Client: The target is a bacterial YlbF family regulator. What is its site like?

Consultant: It is mostly helical, running from a glutamate-rich stretch to hydrophobic residues around a loop. Every structure and binding outcome here is computed, not measured.

Client: The target sequence is: MAMIELRKEVETAALAELNRANAKFPLFASTHEGYAVTLEEVEEAQEAMDNVKSSMGVLWNRVRGREIAPFLEKETSPTAIYNQAIDAACEMVQVAAMLLKYEMSQAAAGHQAMDNSGMETGKVG

The starting minibinder is: MSPERRLRRALRRFKSYGWEAASLAADLKQDANPEDYAEIEALMDEIDDLFMAVEEDPELAEAALDRIVRVLARLRVIERRVRRALRR

In silico complex, binder last:
């Protein structure tokens, strides 16, 4: 139940990000561009998740009573890791948005090809 | 890639390696002989200095990343020695 509602909220966020991207930039001109942009977002999401994972390692040492420099405690507190987790989620929403844009760009290119071909589809006419 | 995006990625990478190095150093201190313990403490001081430098000037993130990778590599050499001693 709660996971289904969360999924819908995340899907809504992805559509909102798609709309923001489309307001600023044209659709992808090629599948090479769509792939490259999407892959970059995937890489940033992974880097954000790596932050969560490594900061959890520092927190684990603190849980075990290991000595950790006070400066590092600030950025690896549960609150700081919460913020890192939210950042990683935001990057994944961007990945989802770019994949929707990829599909939208392909659909638009397909329609242009059919329109340029003329009567083959009949759907335009 | 924009300068802002490059900096964000460098900061993220630096912090990931830095937190990994800090975690490993703290863990290894528990079982290190006195000479390795002293070296680990020096490496922990270097980690702290790098974090403080990047906080004051984020543009240093790429250079700090190169340094933190070397710190982590040194810690892994010590790790192998500590593990070997524990298998006795």
């Amino acid at each position: 139940m709660a996971m289904i509602e969360l999924r819908k909220e995340v899907e809504t966020a992805a559509l909102a990000e798609l709309n923001r991207a489309n307001a600023k930039f044209p659709l992808f001109a090629s599948t090479h561009e769509g792939y490259a942009v999407t892959l970059e977002e995937v890489e940033e999401a992974q880097e954000a998740m790596d932050n969560v994972k490594s900061s959890m390692g520092v927190l684990w040492n603190r849980v075990r009573g290991r000595e950790i420099a006070p400066f590092l405690e600030k950025e690896t507190s549960p609150t700081a890791i919460y913020n890192q987790a939210i950042d990683a989620a935001c990057e994944m929403v961007q990945v989802a948005a770019m994949l929707l844009k990829y599909e939208m760009s392909q659909a638009a290119a397909g329609h242009q090809a059919m329109d340029n071909s003329g009567m083959e589809t009949g759907k335009v006419g | 890639m924009s300068p802002e995006r490059r900096l964000r990625r460098a900061l993220r990478r630096f912090k990931s390696y830095g937190w990994e190095a800090a975690s490993l150093a703290a863990d290894l201190k528990q079982d290190a002989n006195p000479e390795d313990y002293a070296e680990i403490e020096a490496l922990m001081d270097e980690i702290d200095d790098l974090f403080m430098a990047v906080e004051e000037d984020p543009e240093l993130a790429e250079a700090a990343l190169d340094r933190i990778v070397r710190v982590l590599a040194r810690l892994r050499v010590i790790e192998r020695r500590v593990r070997r001693a524990l298998r006795r």

Each variant alters the template, the best design so far. What is the net effect of M to R at position 52, where methionine grazes target F71?

Consultant: No net effect is predicted, so the template stays. Arginine finds no lasting partner, and the lost contact was probably marginal.

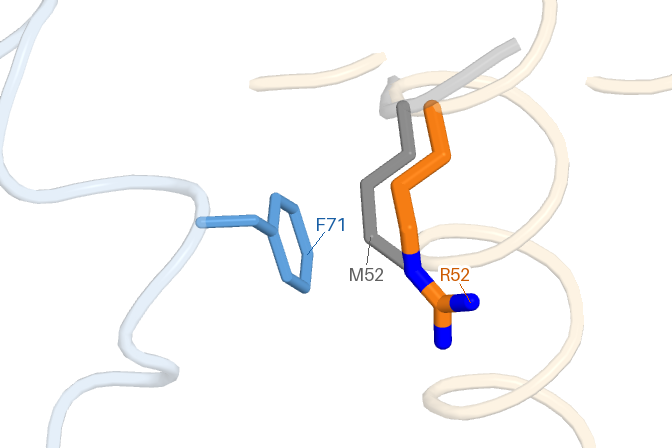
M to R at position 52 beside target F71, with the old side chain gray, the new orange and target residues blue. The close-ups each come from a single predicted structure, whose polar contacts are dashed; the text goes by what most predictions agree on, which may be fewer bonds.

Client: Would S to T at position 16 with W to F at 19 compromise the hold? Serine touches target D50 and hydrogen-bonds to N51; tryptophan covers target N51, S54, S55, V58, E75, T76 and Q84.

Consultant: Unlikely; the predicted hold tightens, and both substitutions enter the template. Threonine keeps serine's contacts, while phenylalanine trades target N51 and Q84 for L72. The smaller ring may fit better, but either change could be responsible.

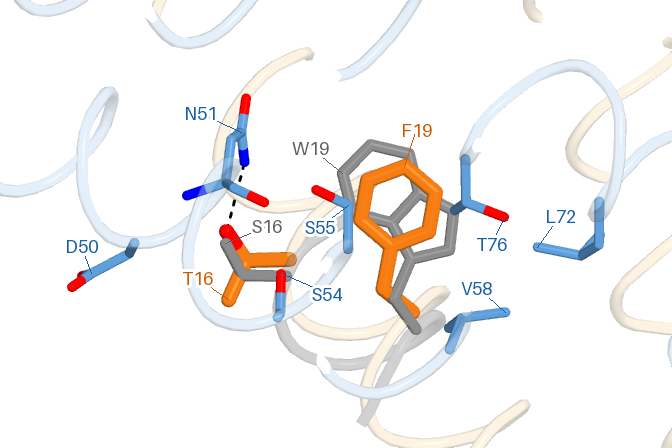
S to T at position 16 and W to F at 19, with target N51, V58 and L72.

Client: Up, down or flat for A to E at position 26 with K to L at 29? Alanine rests against target N61; lysine pairs with target E67.

Consultant: Sharply down, in the prediction. Glutamate only skims the target loop, and leucine has no stable contact. Removing a salt bridge while adding negative charge near target E67 probably hurts.

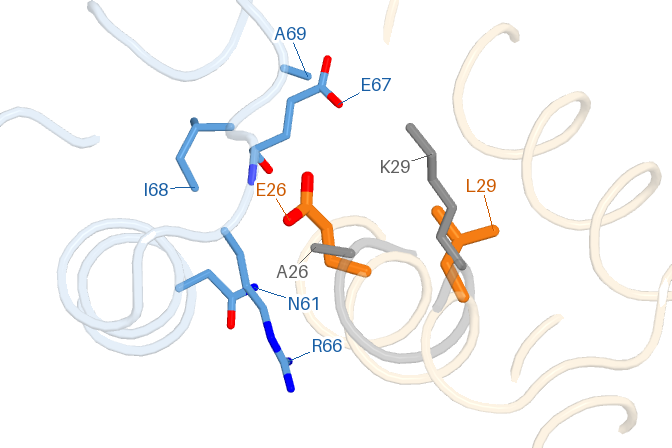
A to E at position 26 and K to L at 29, with target N61 and E67.

Client: Binder R12 forms salt bridges with target E44 and E91 and contacts E47, A48 and N51. What comes of R to I at position 12?

Consultant: A predicted loss in binding. Isoleucine touches only target E47 and N51, apparently too short and nonpolar to engage the two bridged glutamates.

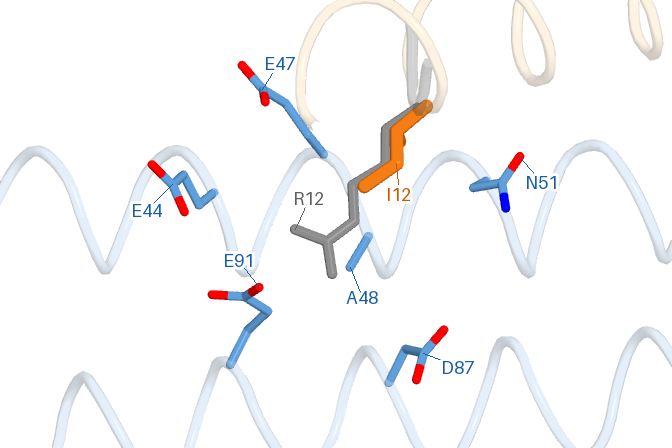
R to I at position 12, with target E44, N51 and E91.

Client: Would R to K at position 13 with T to S at 16 weaken the hold? Arginine pairs with target E47; threonine meets target D50 and N51.

Consultant: Yes, it is expected to weaken. Both replacements keep the same partners, so the contacts don't explain the drop.

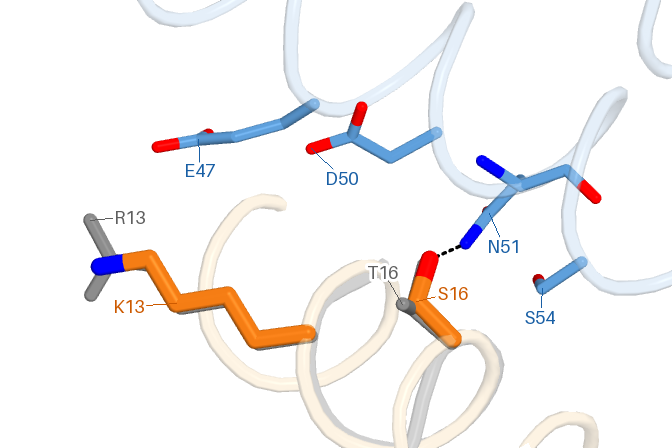
R to K at position 13 and T to S at 16, with target E47, D50 and N51.

Client: Which way does binding go with R to K at position 12 and A to Q at 26? Arginine spans target E44 and E91; alanine touches target N61.

Consultant: Far down, as modelled. Lysine retains target E91 but loses E44, while glutamine meets target R66 and the E67 backbone. The binder's second helix also loses packing. Lysine's shorter reach may contribute, but neither substitution is isolated.

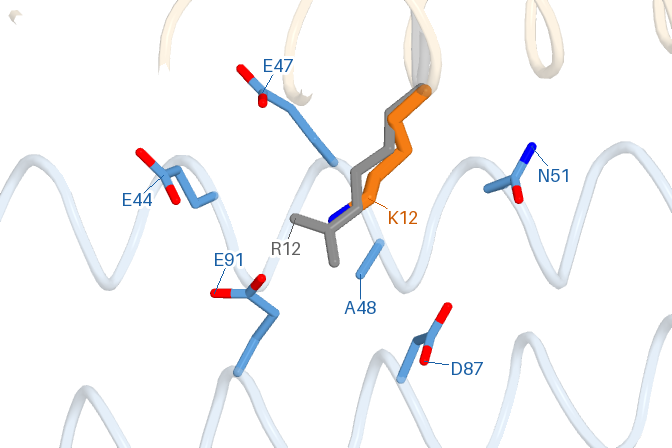
R to K at position 12, with target E44 and E91.

Client: Binder F51 lies against target F71 and L72. What is the net result of F to H at position 51?

Consultant: A predicted gain, and histidine joins the template. It keeps both neighbours and hydrogen-bonds to target E75. A polar ring plausibly suits this border between hydrophobic and acidic surface.

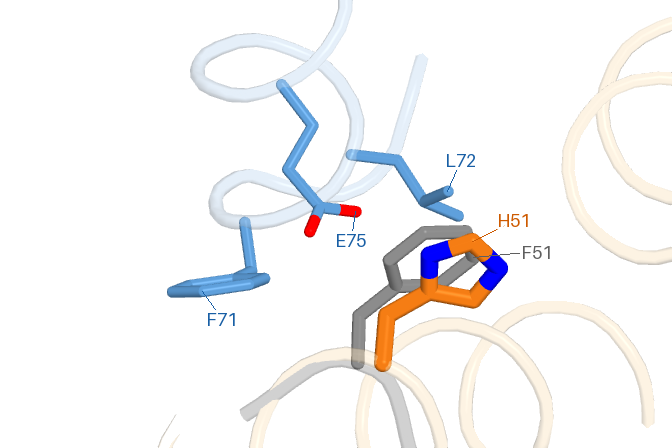
F to H at position 51, with target F71, L72 and E75.

Client: Would K to N at position 15 with A to S at 26 loosen the grip? Lysine pairs with target E75; alanine contacts target N61.

Consultant: Unlikely; the computed grip is about the same, so neither is kept. Asparagine gives up the salt bridge, while serine hydrogen-bonds to target N61, possibly compensating.

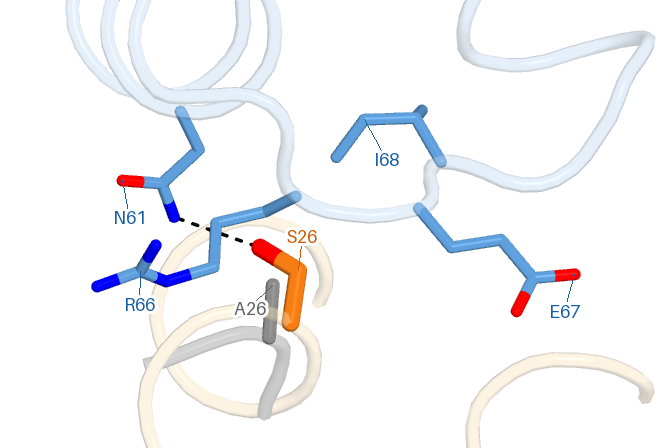
A to S at position 26, with target N61 and R66.

Client: Up, down or flat for R to Y at position 12, replacing the arginine between target E44 and E91?

Consultant: Flat, by prediction, so arginine stays. Tyrosine lies against both glutamates and hydrogen-bonds to target E91, suggesting that reach and a polar tip can stand in for charge.

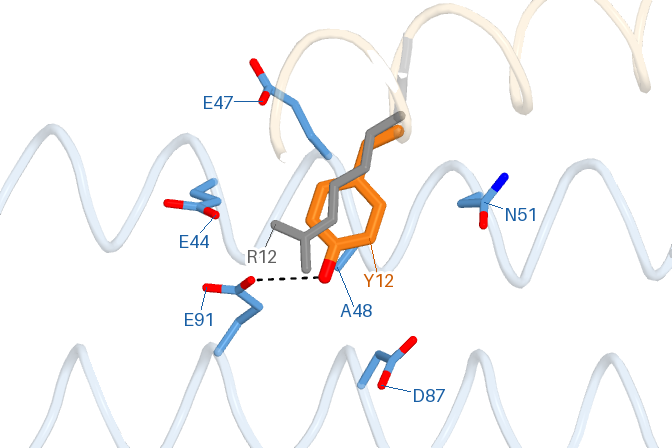
R to Y at position 12, with target E44 and E91.

Client: What is the overall effect of R to K at position 13 with S to A at 23? Arginine pairs with target E47; serine touches target V58 and hydrogen-bonds to the G57 backbone.

Consultant: Essentially none is predicted. Lysine only brushes target E47. Alanine nestles against target G57 and V58, and its backbone bonds to N61, perhaps offsetting the losses.

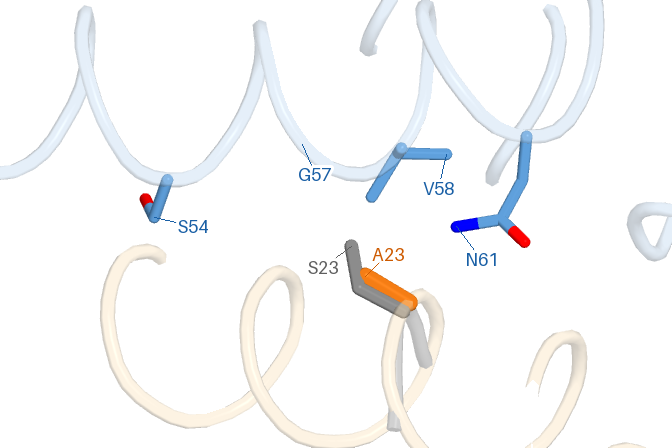
S to A at position 23, with target G57, V58 and N61.

Client: Binder F19 covers target S54, S55, V58, L72, E75 and T76. Would F to L at position 19 compromise binding?

Consultant: Yes, predicted binding falls steeply. Leucine keeps target S54, S55 and V58 but misses the rest. Spanning both target helices seems to need a broad aromatic ring.

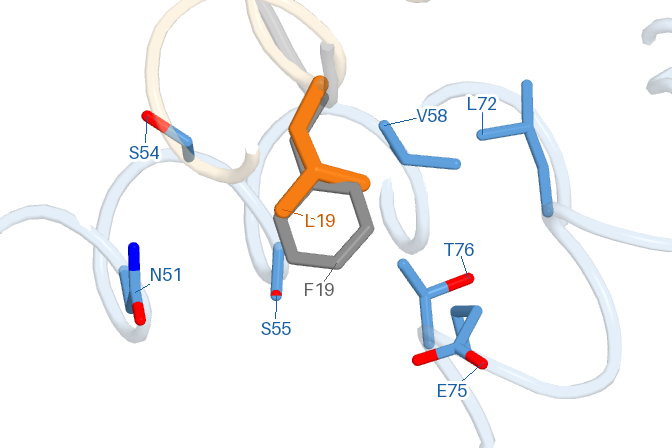
F to L at position 19, with target V58, L72 and T76.

Client: Does binding rise, fall or stay level with S to A at position 23 alone, where serine meets target G57 and V58?

Consultant: It stays level in the model, and serine remains. Alanine again touches both and bonds through its backbone to target N61, so the hydroxyl looks dispensable.

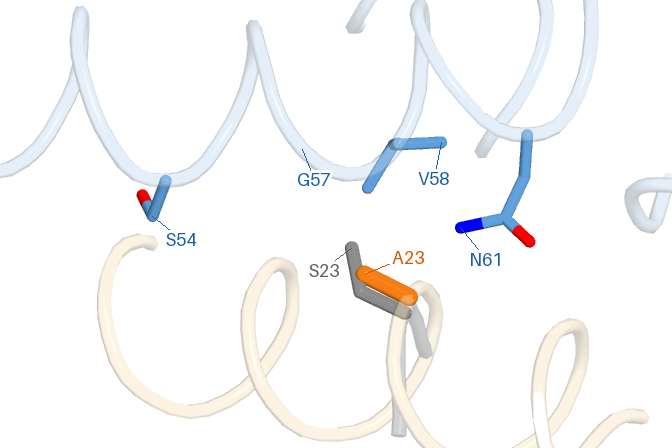
S to A at position 23, with target S54, G57, V58 and N61.

Client: What results from combining R to Y at position 12 with S to A at 23? Arginine bridges target E44 and E91; serine contacts target G57 and V58.

Consultant: No net change is expected, and the template stands. Tyrosine hydrogen-bonds to target E91 and alanine's backbone to target N61. Both seem to be even trades, together as well as apart.

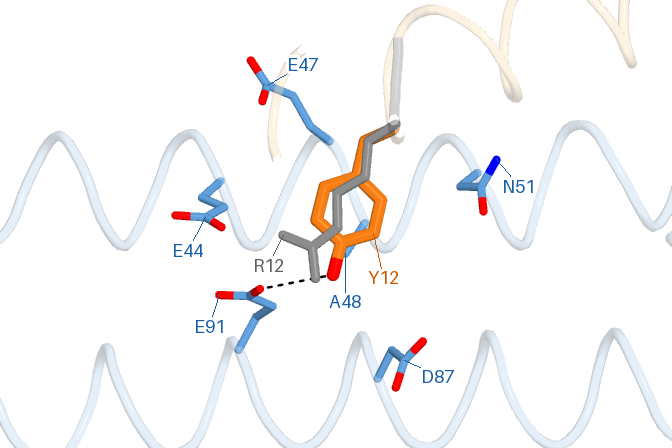
R to Y at position 12, with target E44, N51 and E91.

Client: Would D to E at position 27 with E to H at 55 weaken the hold? Aspartate forms salt bridges with target R64 and R66; binder E55 touches target F71, close to E75.

Consultant: Unlikely; the modelled hold tightens, and both enter the template. Binder E27 only grazes target N61 and R66, histidine keeps target F71, and binder M44 gains target I68 and A69. Relieving repulsion from target E75 may outweigh the lost bridges, though the two substitutions' effects cannot be separated.

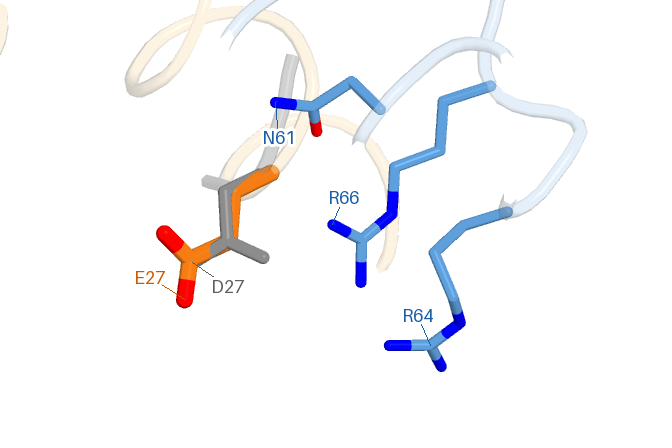
D to E at position 27, with target N61, R64 and R66.

Client: Up, down or flat for R to Y at position 13, where arginine pairs with target E47?

Consultant: Down by a large predicted margin. Tyrosine hydrogen-bonds to target E47, but the salt bridge goes, and binder R12 loses target N51. Positive charge probably matters here, and the ring may disturb its neighbours.

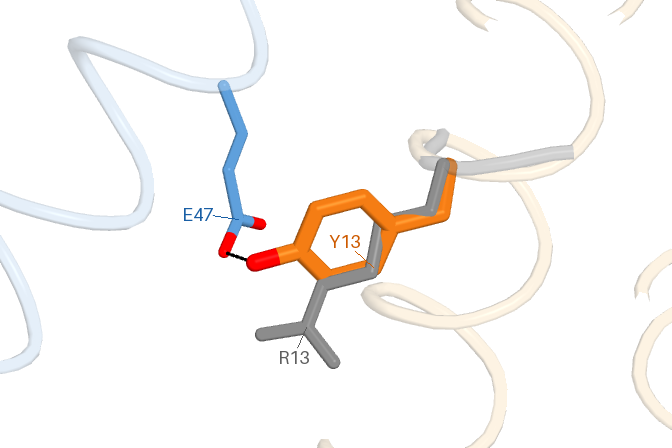
R to Y at position 13, with target E47.

Client: What is the net effect of R to L at position 12 with E to F at 20? Arginine links target E44 and E91; glutamate skims target S54.

Consultant: A predicted loss. Leucine touches target E47, A48 and N51 but loses E44 and E91, while phenylalanine hardly engages target S54. The resemblance to isoleucine suggests, without proving, that position 12 is responsible.

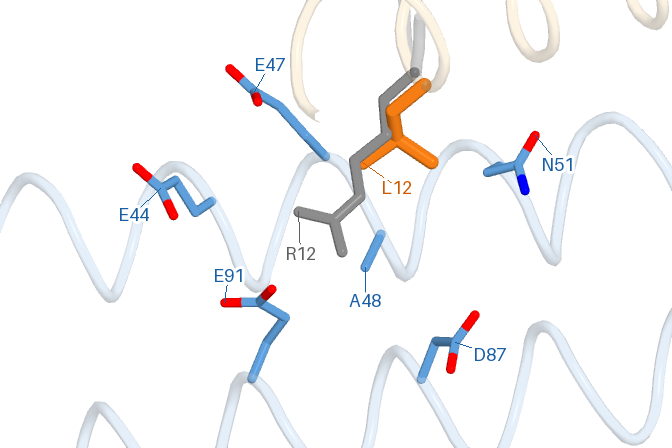
R to L at position 12, with target E44, A48 and E91.

Client: Which design comes out best?

Consultant: The one carrying T16, F19, E27, H51 and H55. It is predicted to bind far better than the start, with a confidently modelled interface: MSPERRLRRALRRFKTYGFEAASLAAELKQDANPEDYAEIEALMDEIDDLHMAVHEDPELAEAALDRIVRVLARLRVIERRVRRALRR

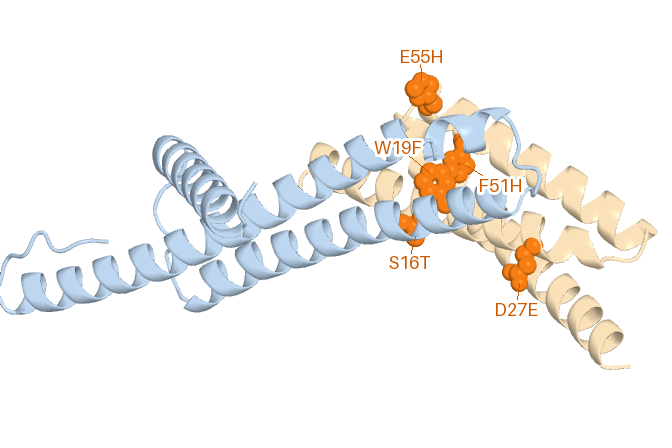
The final complex, with the target pale blue, the binder pale orange and side chains that differ from the start as orange spheres.

Client: So what does this target want from a binder?

Consultant: The predictions favor positive charge along the binder's first helix, where R5, R8, R9, R12 and R13 face the target's glutamates. Position 12 does best with a long, polar-tipped side chain, arginine or tyrosine, that reaches both target E44 and E91.

Further along, they favor a small hydrogen-bonding residue at binder position 16, probably threonine, an aromatic ring at 19, and serine or alanine at 23. The second helix covers target F71 and L72, preferably with histidine at 51 bonding to target E75 and perhaps no acid at 55.

They argue against aliphatic residues at binder position 12, tyrosine at 13 and leucine at 19. Larger residues at 26 and losing binder K29 also look risky, though that evidence comes only from paired substitutions.